# Mutating a nanobody against a Bacillus PPC domain

The target is a PPC domain-containing protein from the Bacillus cereus group: MRGSLLGDDSLDVYKFTVAEPRNLHIAVQNENKIGMTWVLHHESDLQQYVAYGKEQGDSIIESYQAKPGTYYLYVYKYTNQNGTYQLSIN

The binder starts as this nanobody: EVQLVESGGGLVQPGGSLTLSCAASGFTISTYIMAWYRQAPGKKRELVAYIFPDGYANYMKSVKGRFTISRDNAKNSVYLQMNSLRAEDTAVYYCAARRFIDRREYWGQGTLVTVSS

A model of the two together, with the target as the first chain:
């Protein structure tokens, strides 16, 4: 899944459901080496994230043992630089 | 009134150290991602470091290993320890708070750091 962060304070939001408990592997490939990250929220607490991406080279990745429910994944940049990324949720 | 107030800037020689502080009032930093930015004369503002509510931190490559961001949620404050300072670190340093789920964003007014002989 390909996305872009264009303009100031850019943010992309992804919504998905998990029907059964499972391990999620979330990876964002930072194609332009911009200052970016991601956070994951479960519907039960929208003020606290349940996971966030950790940098490994140009990848921003984490695995999370997901309980059932609706999730919101926020991909955002902290810089003025524009960029594109590849997102995978497996 | 929401405020972020930076302090600790000043004149320092190359190789020296400074600690910047950022005190928040009018809100609690505990659910915010806190960051330090800097802006050198004639340049765009750039990210220096940011820190998640649980203490996980990330840094721009040029400061990694020299700078340490930290937070004290009980004191509602964020810090930047700057070691092995170089002339290219000369800038106005800004504290920022961001919470993306409700698009909250707060900025301080900045503190000047000058690194020169």
């Amino acid at each position: 899944m390909r996305g872009s962060l264009l303009g100031d304070d850019s943010l992309d939001v992804y919504k998905f459901t998990v029907a059964e408990p499972r391990n999620l592997h979330i990876a964002v490939q930072n194609e332009n080496k911009i200052g970016m990250t991601w956070v994951l929220h479960h519907e039960s607490d929208l003020q606290q994230y349940v996971a966030y991406g950790k940098e490994q080279g140009d990848s921003i990745i984490e695995s999370y043992q997901a309980k059932p429910g609706t999730y919101y994944l926020y991909v955002y940049k902290y810089t003025n630089q524009n960029g594109t990324y590849q997102l995978s949720i497996n | 009134e929401v405020q972020l107030v930076e302090s600790g800037g000043g004149l320092v020689q190359p190789g020296g150290s400074l600690t910047l502080s950022c005190a928040a009032s009018g809100f609690t930093i505990s659910t915010y991602i806190m960051a330090w930015y800097r802006q050198a004369p004639g340049k765009k503002r750039e990210l220096v470091a940011y820190i998640f509510p649980d203490g996980y931190a990330n840094y721009m490559k040029s400061v990694k290993g020299r700078f340490t961001i930290s937070r004290d949620n009980a004191k509602n404050s964020v810090y930047l320890q700057m070691n092995s300072l170089r002339a290219e670190d000369t800038a106005v340093y800004y504290c920022a708070a961001r919470r993306f789920i409700d698009r909250r964003e707060y900025w301080g007014q900045g503190t000047l750091v000058t690194v020169s002989s």

The site spans target strands carrying V39, H41, Y52, E55, Y74 and Y76, and loops carrying L46, Q47, Q48, Y49 and Y78. Numbering runs sequentially along each chain, without an antibody scheme.

All structures and binding outcomes here are computed, and none has been measured. Each mutant is made from and compared with the template, the best design so far.

## I101->Y

Binder I101, in CDR3, rests against target H41, L46 and Y74. What does I101->Y do to binding?

Result: It strengthens predicted binding, and the mutant becomes the template. Tyrosine gives up target H41 but packs against and hydrogen-bonds to Q47, so its longer reach probably helps.

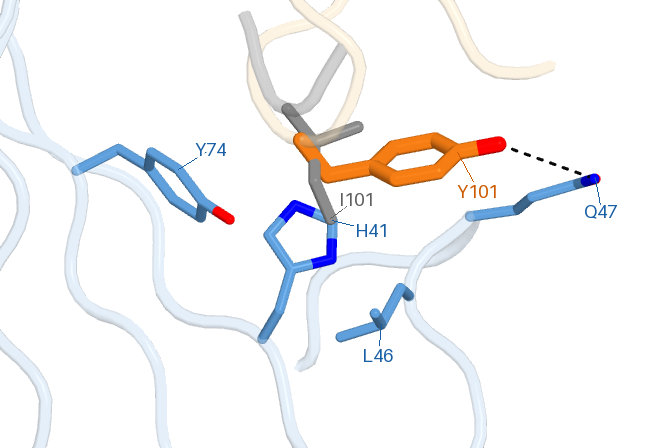
I101->Y, with the old side chain gray, the new one orange, and target H41, L46, Q47 and Y74 blue. The close-ups each come from a single predicted structure, whose polar contacts are dashed; the text follows the consensus of the predictions, so the two can differ.

## F52->V and F100->M

Binder F52 (CDR2) covers target T37, V39, Y49 and Y52, while binder F100 (CDR3) meets target V39, Y74 and Y76. Does binding get worse or better with F52->V and F100->M?

Result: Worse, the prediction says. Methionine keeps the same partners, but valine reaches only target Y52, and binder D54 and R98 lose hydrogen bonds. Either missing ring could be responsible.

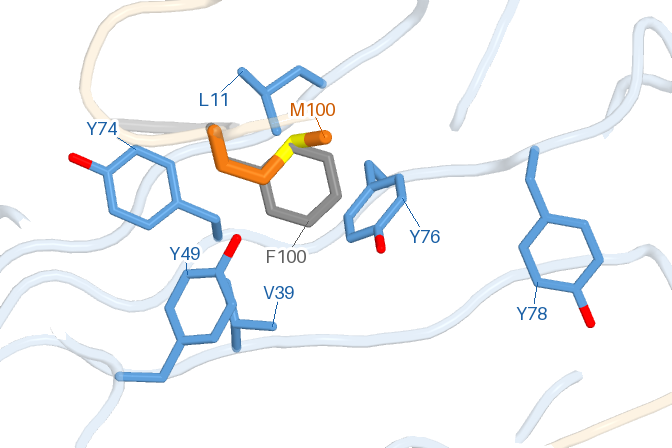
F100->M beside target V39, Y74 and Y76.

## R98->D

Binder R98, in CDR3, lies against target Y76 and hydrogen-bonds to it. Is the R98->D mutant a weaker or stronger partner?

Result: Far weaker in the prediction, with no reliable binding pose. A short, negative side chain may both miss target Y76 and be repelled by nearby target D9.

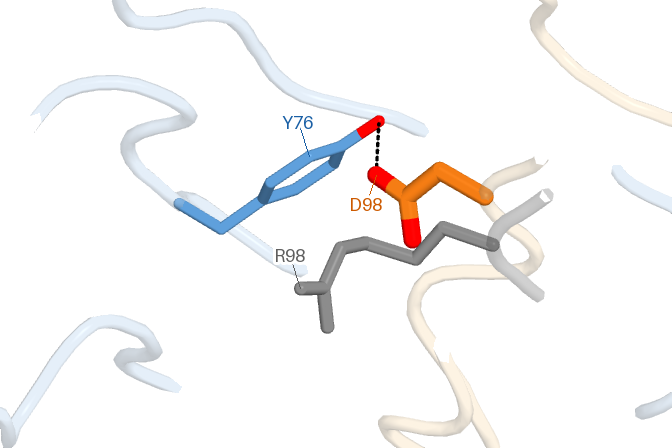
R98->D beside target Y76.

## D54->E

Binder D54, in CDR2, touches and hydrogen-bonds to target Y52. Is the nanobody a worse binder after D54->E?

Result: Yes, it is expected to bind worse. Glutamate only grazes target Y49 and Y52, and binder R98 loses its hydrogen bond. With charge unchanged, the extra length is the likely problem.

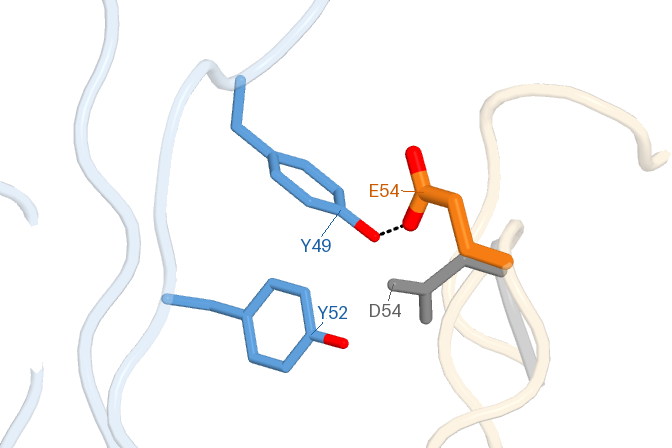
D54->E near target Y49 and Y52.

## F52->Y

The ring of binder F52 sits among target T37, V39, Y49 and Y52. Would adding a hydroxyl through F52->Y improve on the template?

Result: No, a predicted setback. Tyrosine hydrogen-bonds to target T37 but leaves V39, and binder R98 loses its hydrogen bond. This patch seems to prefer a nonpolar ring.

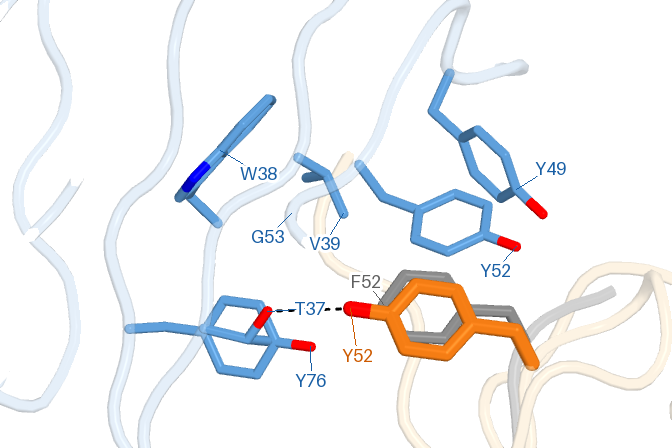
F52->Y among target T37, V39, Y49 and Y52.

## Y56->W

Binder Y56, in CDR2, leans on target Y52 and K54. What does Y56->W do to binding?

Result: It greatly weakens predicted binding, and the nanobody cannot be placed with confidence. The double ring may be too bulky here.

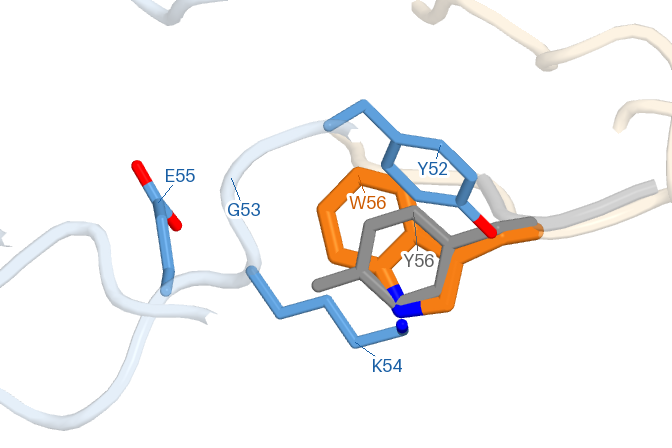
Y56->W near target Y52, K54 and E55.

## Y56->E and Y101->A

Binder Y56 contacts target Y52 and K54, while binder Y101 contacts target L46, Q47 and Y74. Does binding get worse or better with Y56->E and Y101->A?

Result: Worse, as computed. Glutamate keeps only target Y52, and alanine trades target Q47 for H41. Binder R99 picks up target Q47, but binder F52 loses target V39. Lost aromatic surface at either mutated position could explain the drop.

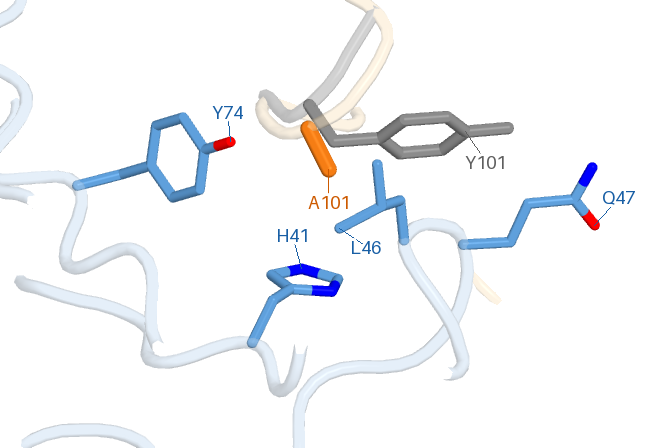
Y101->A beside target H41, L46, Q47 and Y74.

## I33->W

Binder I33, in CDR1, hardly reaches target V39 and Y78. Is the I33->W mutant a weaker or stronger partner?

Result: Stronger, the prediction suggests, and it becomes the template. Tryptophan settles against target Y76 and Y78, apparently filling unused space, and binder Y50 gains a hydrogen bond to target E55.

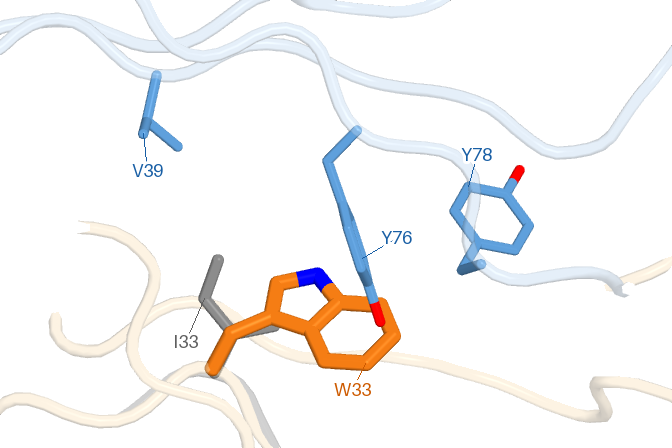
I33->W near target V39, Y76 and Y78.

## Y101->L

Binder Y101 now touches target L46, Q47 and Y74 without a hydrogen bond. Is the nanobody a worse binder after Y101->L?

Result: Yes, its modelled binding is worse. Leucine retains target L46 and Y74 but misses Q47, again suggesting that reaching this glutamine matters.

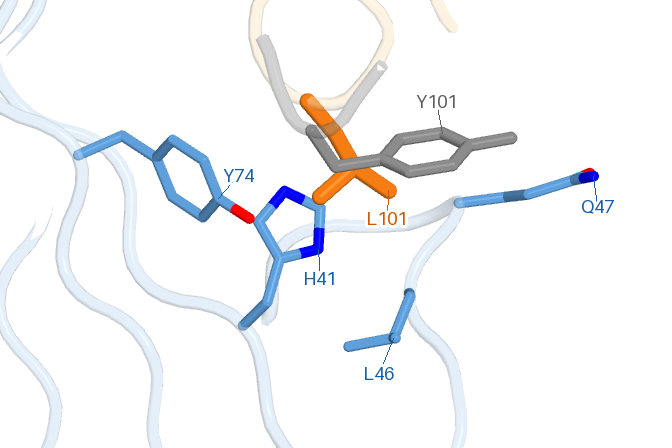
Y101->L beside target L46, Q47 and Y74.

## Y50->D

Binder Y50, in CDR2, hydrogen-bonds to target E55 and presses against Y78. Would Y50->D improve on the template?

Result: No, a large predicted setback. Aspartate merely brushes target Y76 and Y78. Binder W33 and Y37 lose their hold on target Y78, and binder N58 loses its hydrogen bond to target E55. Removing a ring and placing one acid near another probably both hurt.

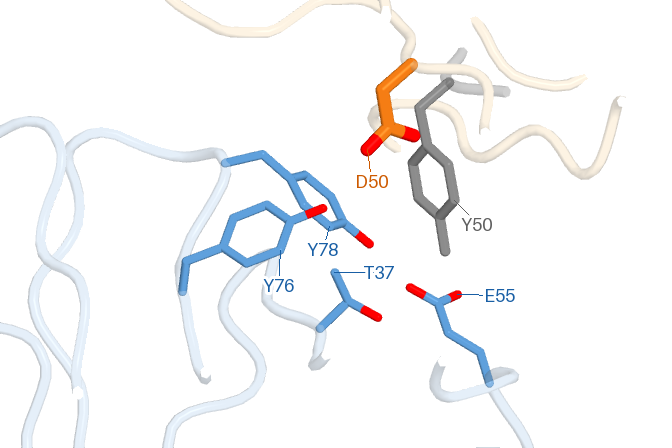
Y50->D near target E55, Y76 and Y78.

## R98->Y

Binder R98 still packs against and hydrogen-bonds to target Y76. What does R98->Y do to binding?

Result: It strengthens computed binding, and the mutation is kept. Tyrosine lies against target Y76 with no hydrogen bond, while binder Y101 loses target Y74. Ring-to-ring packing seems more useful here than positive charge.

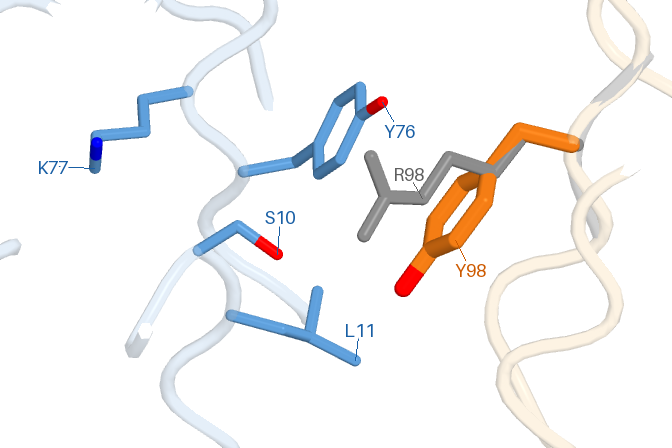
R98->Y near target L11, Y76 and K77.

## P53->L

Binder P53, in CDR2, sits against target Y49. Does binding get worse or better with P53->L?

Result: Neither, by prediction, so the template stays. Leucine keeps target Y49 and adds a backbone hydrogen bond to it, and binder F52 gains target T37. Added contacts need not bring a net benefit.

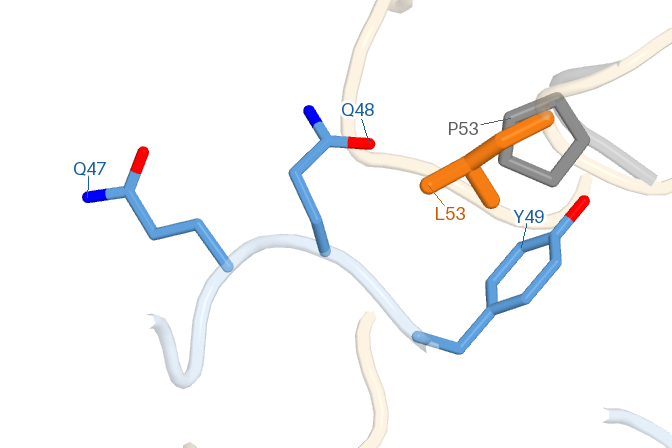
P53->L beside target Q47, Q48 and Y49.

## Y50->F

Binder Y50 touches target E55 and Y78 and hydrogen-bonds to the glutamate. Is the Y50->F mutant a weaker or stronger partner?

Result: Weaker, as modelled. Phenylalanine keeps target Y78 but loses E55. Only the hydroxyl is removed, which points to the value of its hydrogen bond.

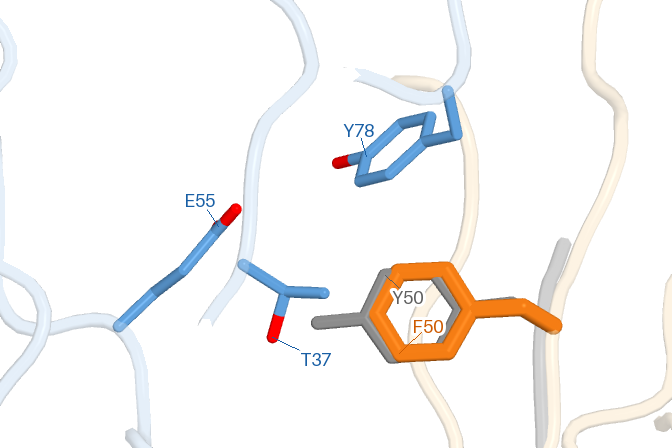
Y50->F near target T37, E55 and Y78.

## T31->E and F100->Y

Binder T31 (CDR1) touches target Q47, and binder F100 nestles among target V39, Y74 and Y76. Is the nanobody a worse binder after T31->E and F100->Y?

Result: Yes, it is predicted to bind far worse, and no trustworthy pose emerges. The new charge or a buried hydroxyl could be at fault, but this mutant cannot separate them.

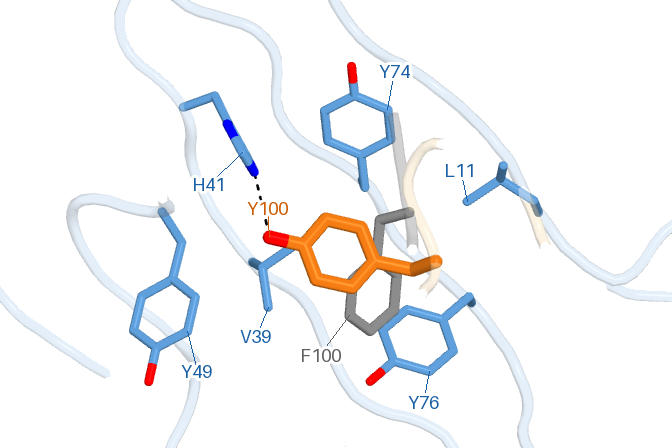
F100->Y among target V39, Y74 and Y76.

## P53->F and Y101->M

Binder P53 contacts target Y49, and binder Y101 contacts target L46 and Q47. Would P53->F with Y101->M improve on the template?

Result: Yes, a predicted improvement, and both mutations are kept. Phenylalanine spans target Q48 and Y49, with a backbone hydrogen bond to the latter. Methionine keeps target Q47 and trades L46 for H41. A closer fit around this loop is plausible, though neither mutation can be credited alone.

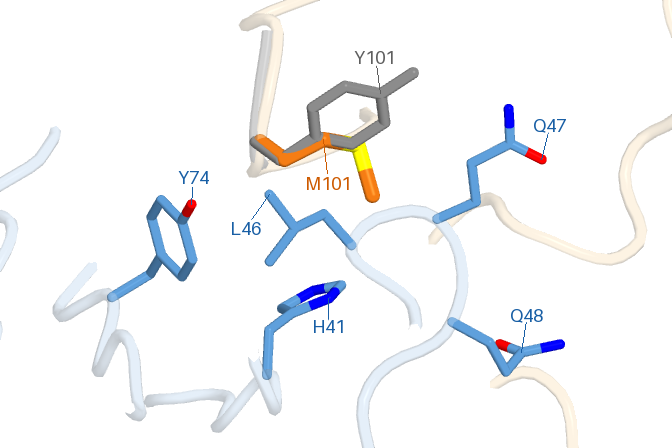
Y101->M beside target H41, L46 and Q47.

## F53->I

Binder F53 lies across target Q48 and Y49, with a backbone hydrogen bond to Y49. What does F53->I do to binding?

Result: It sharply weakens predicted binding. Isoleucine keeps the same contacts, so they do not explain the drop. Binder Y50 loses its packing against target E55, and binder Y56 its hydrogen bond to that residue's backbone, so branching close to the main chain may shift CDR2.

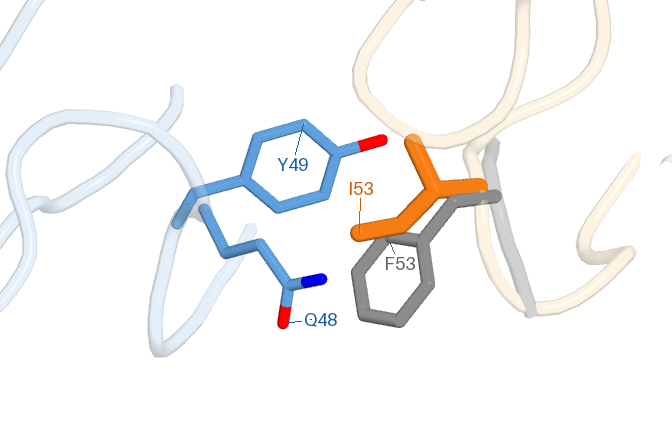
F53->I beside target Q48 and Y49.

## The final template

The best design carries I33->W, P53->F, R98->Y and I101->M (by way of tyrosine). It has a confidently modelled interface and is predicted to bind far better than the start.

Its sequence is: EVQLVESGGGLVQPGGSLTLSCAASGFTISTYWMAWYRQAPGKKRELVAYIFFDGYANYMKSVKGRFTISRDNAKNSVYLQMNSLRAEDTAVYYCAAYRFMDRREYWGQGTLVTVSS

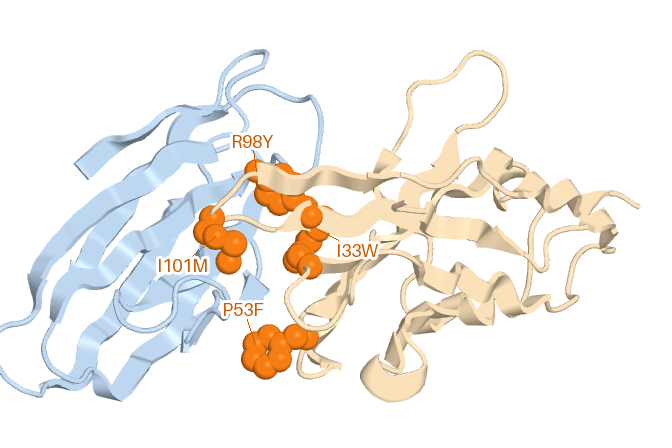
The final complex, with the target pale blue, the binder pale orange, and side chains that differ from the start as orange spheres.

## What this target wants

The predictions favor aromatic side chains against this tyrosine-rich surface. Binder W33 and Y98 pack around target Y76, while binder F52 and F100 cover target V39 and neighboring tyrosines. Along the target loop from Q47 to Y49, they favor binder F53 together with a residue at 101 that reaches target Q47.

They also favor well-placed polar groups: the hydroxyl of binder Y50 for target E55, and the short acid of binder D54 for target Y52. Binder Y56 is best left as tyrosine among the options tried.

In the binder, they argue against aspartate at 50 or 98, a hydroxyl at 52, isoleucine at 53, and extra length or bulk at 54 and 56. A bigger side chain appears to help where there is room to fill, as at 33.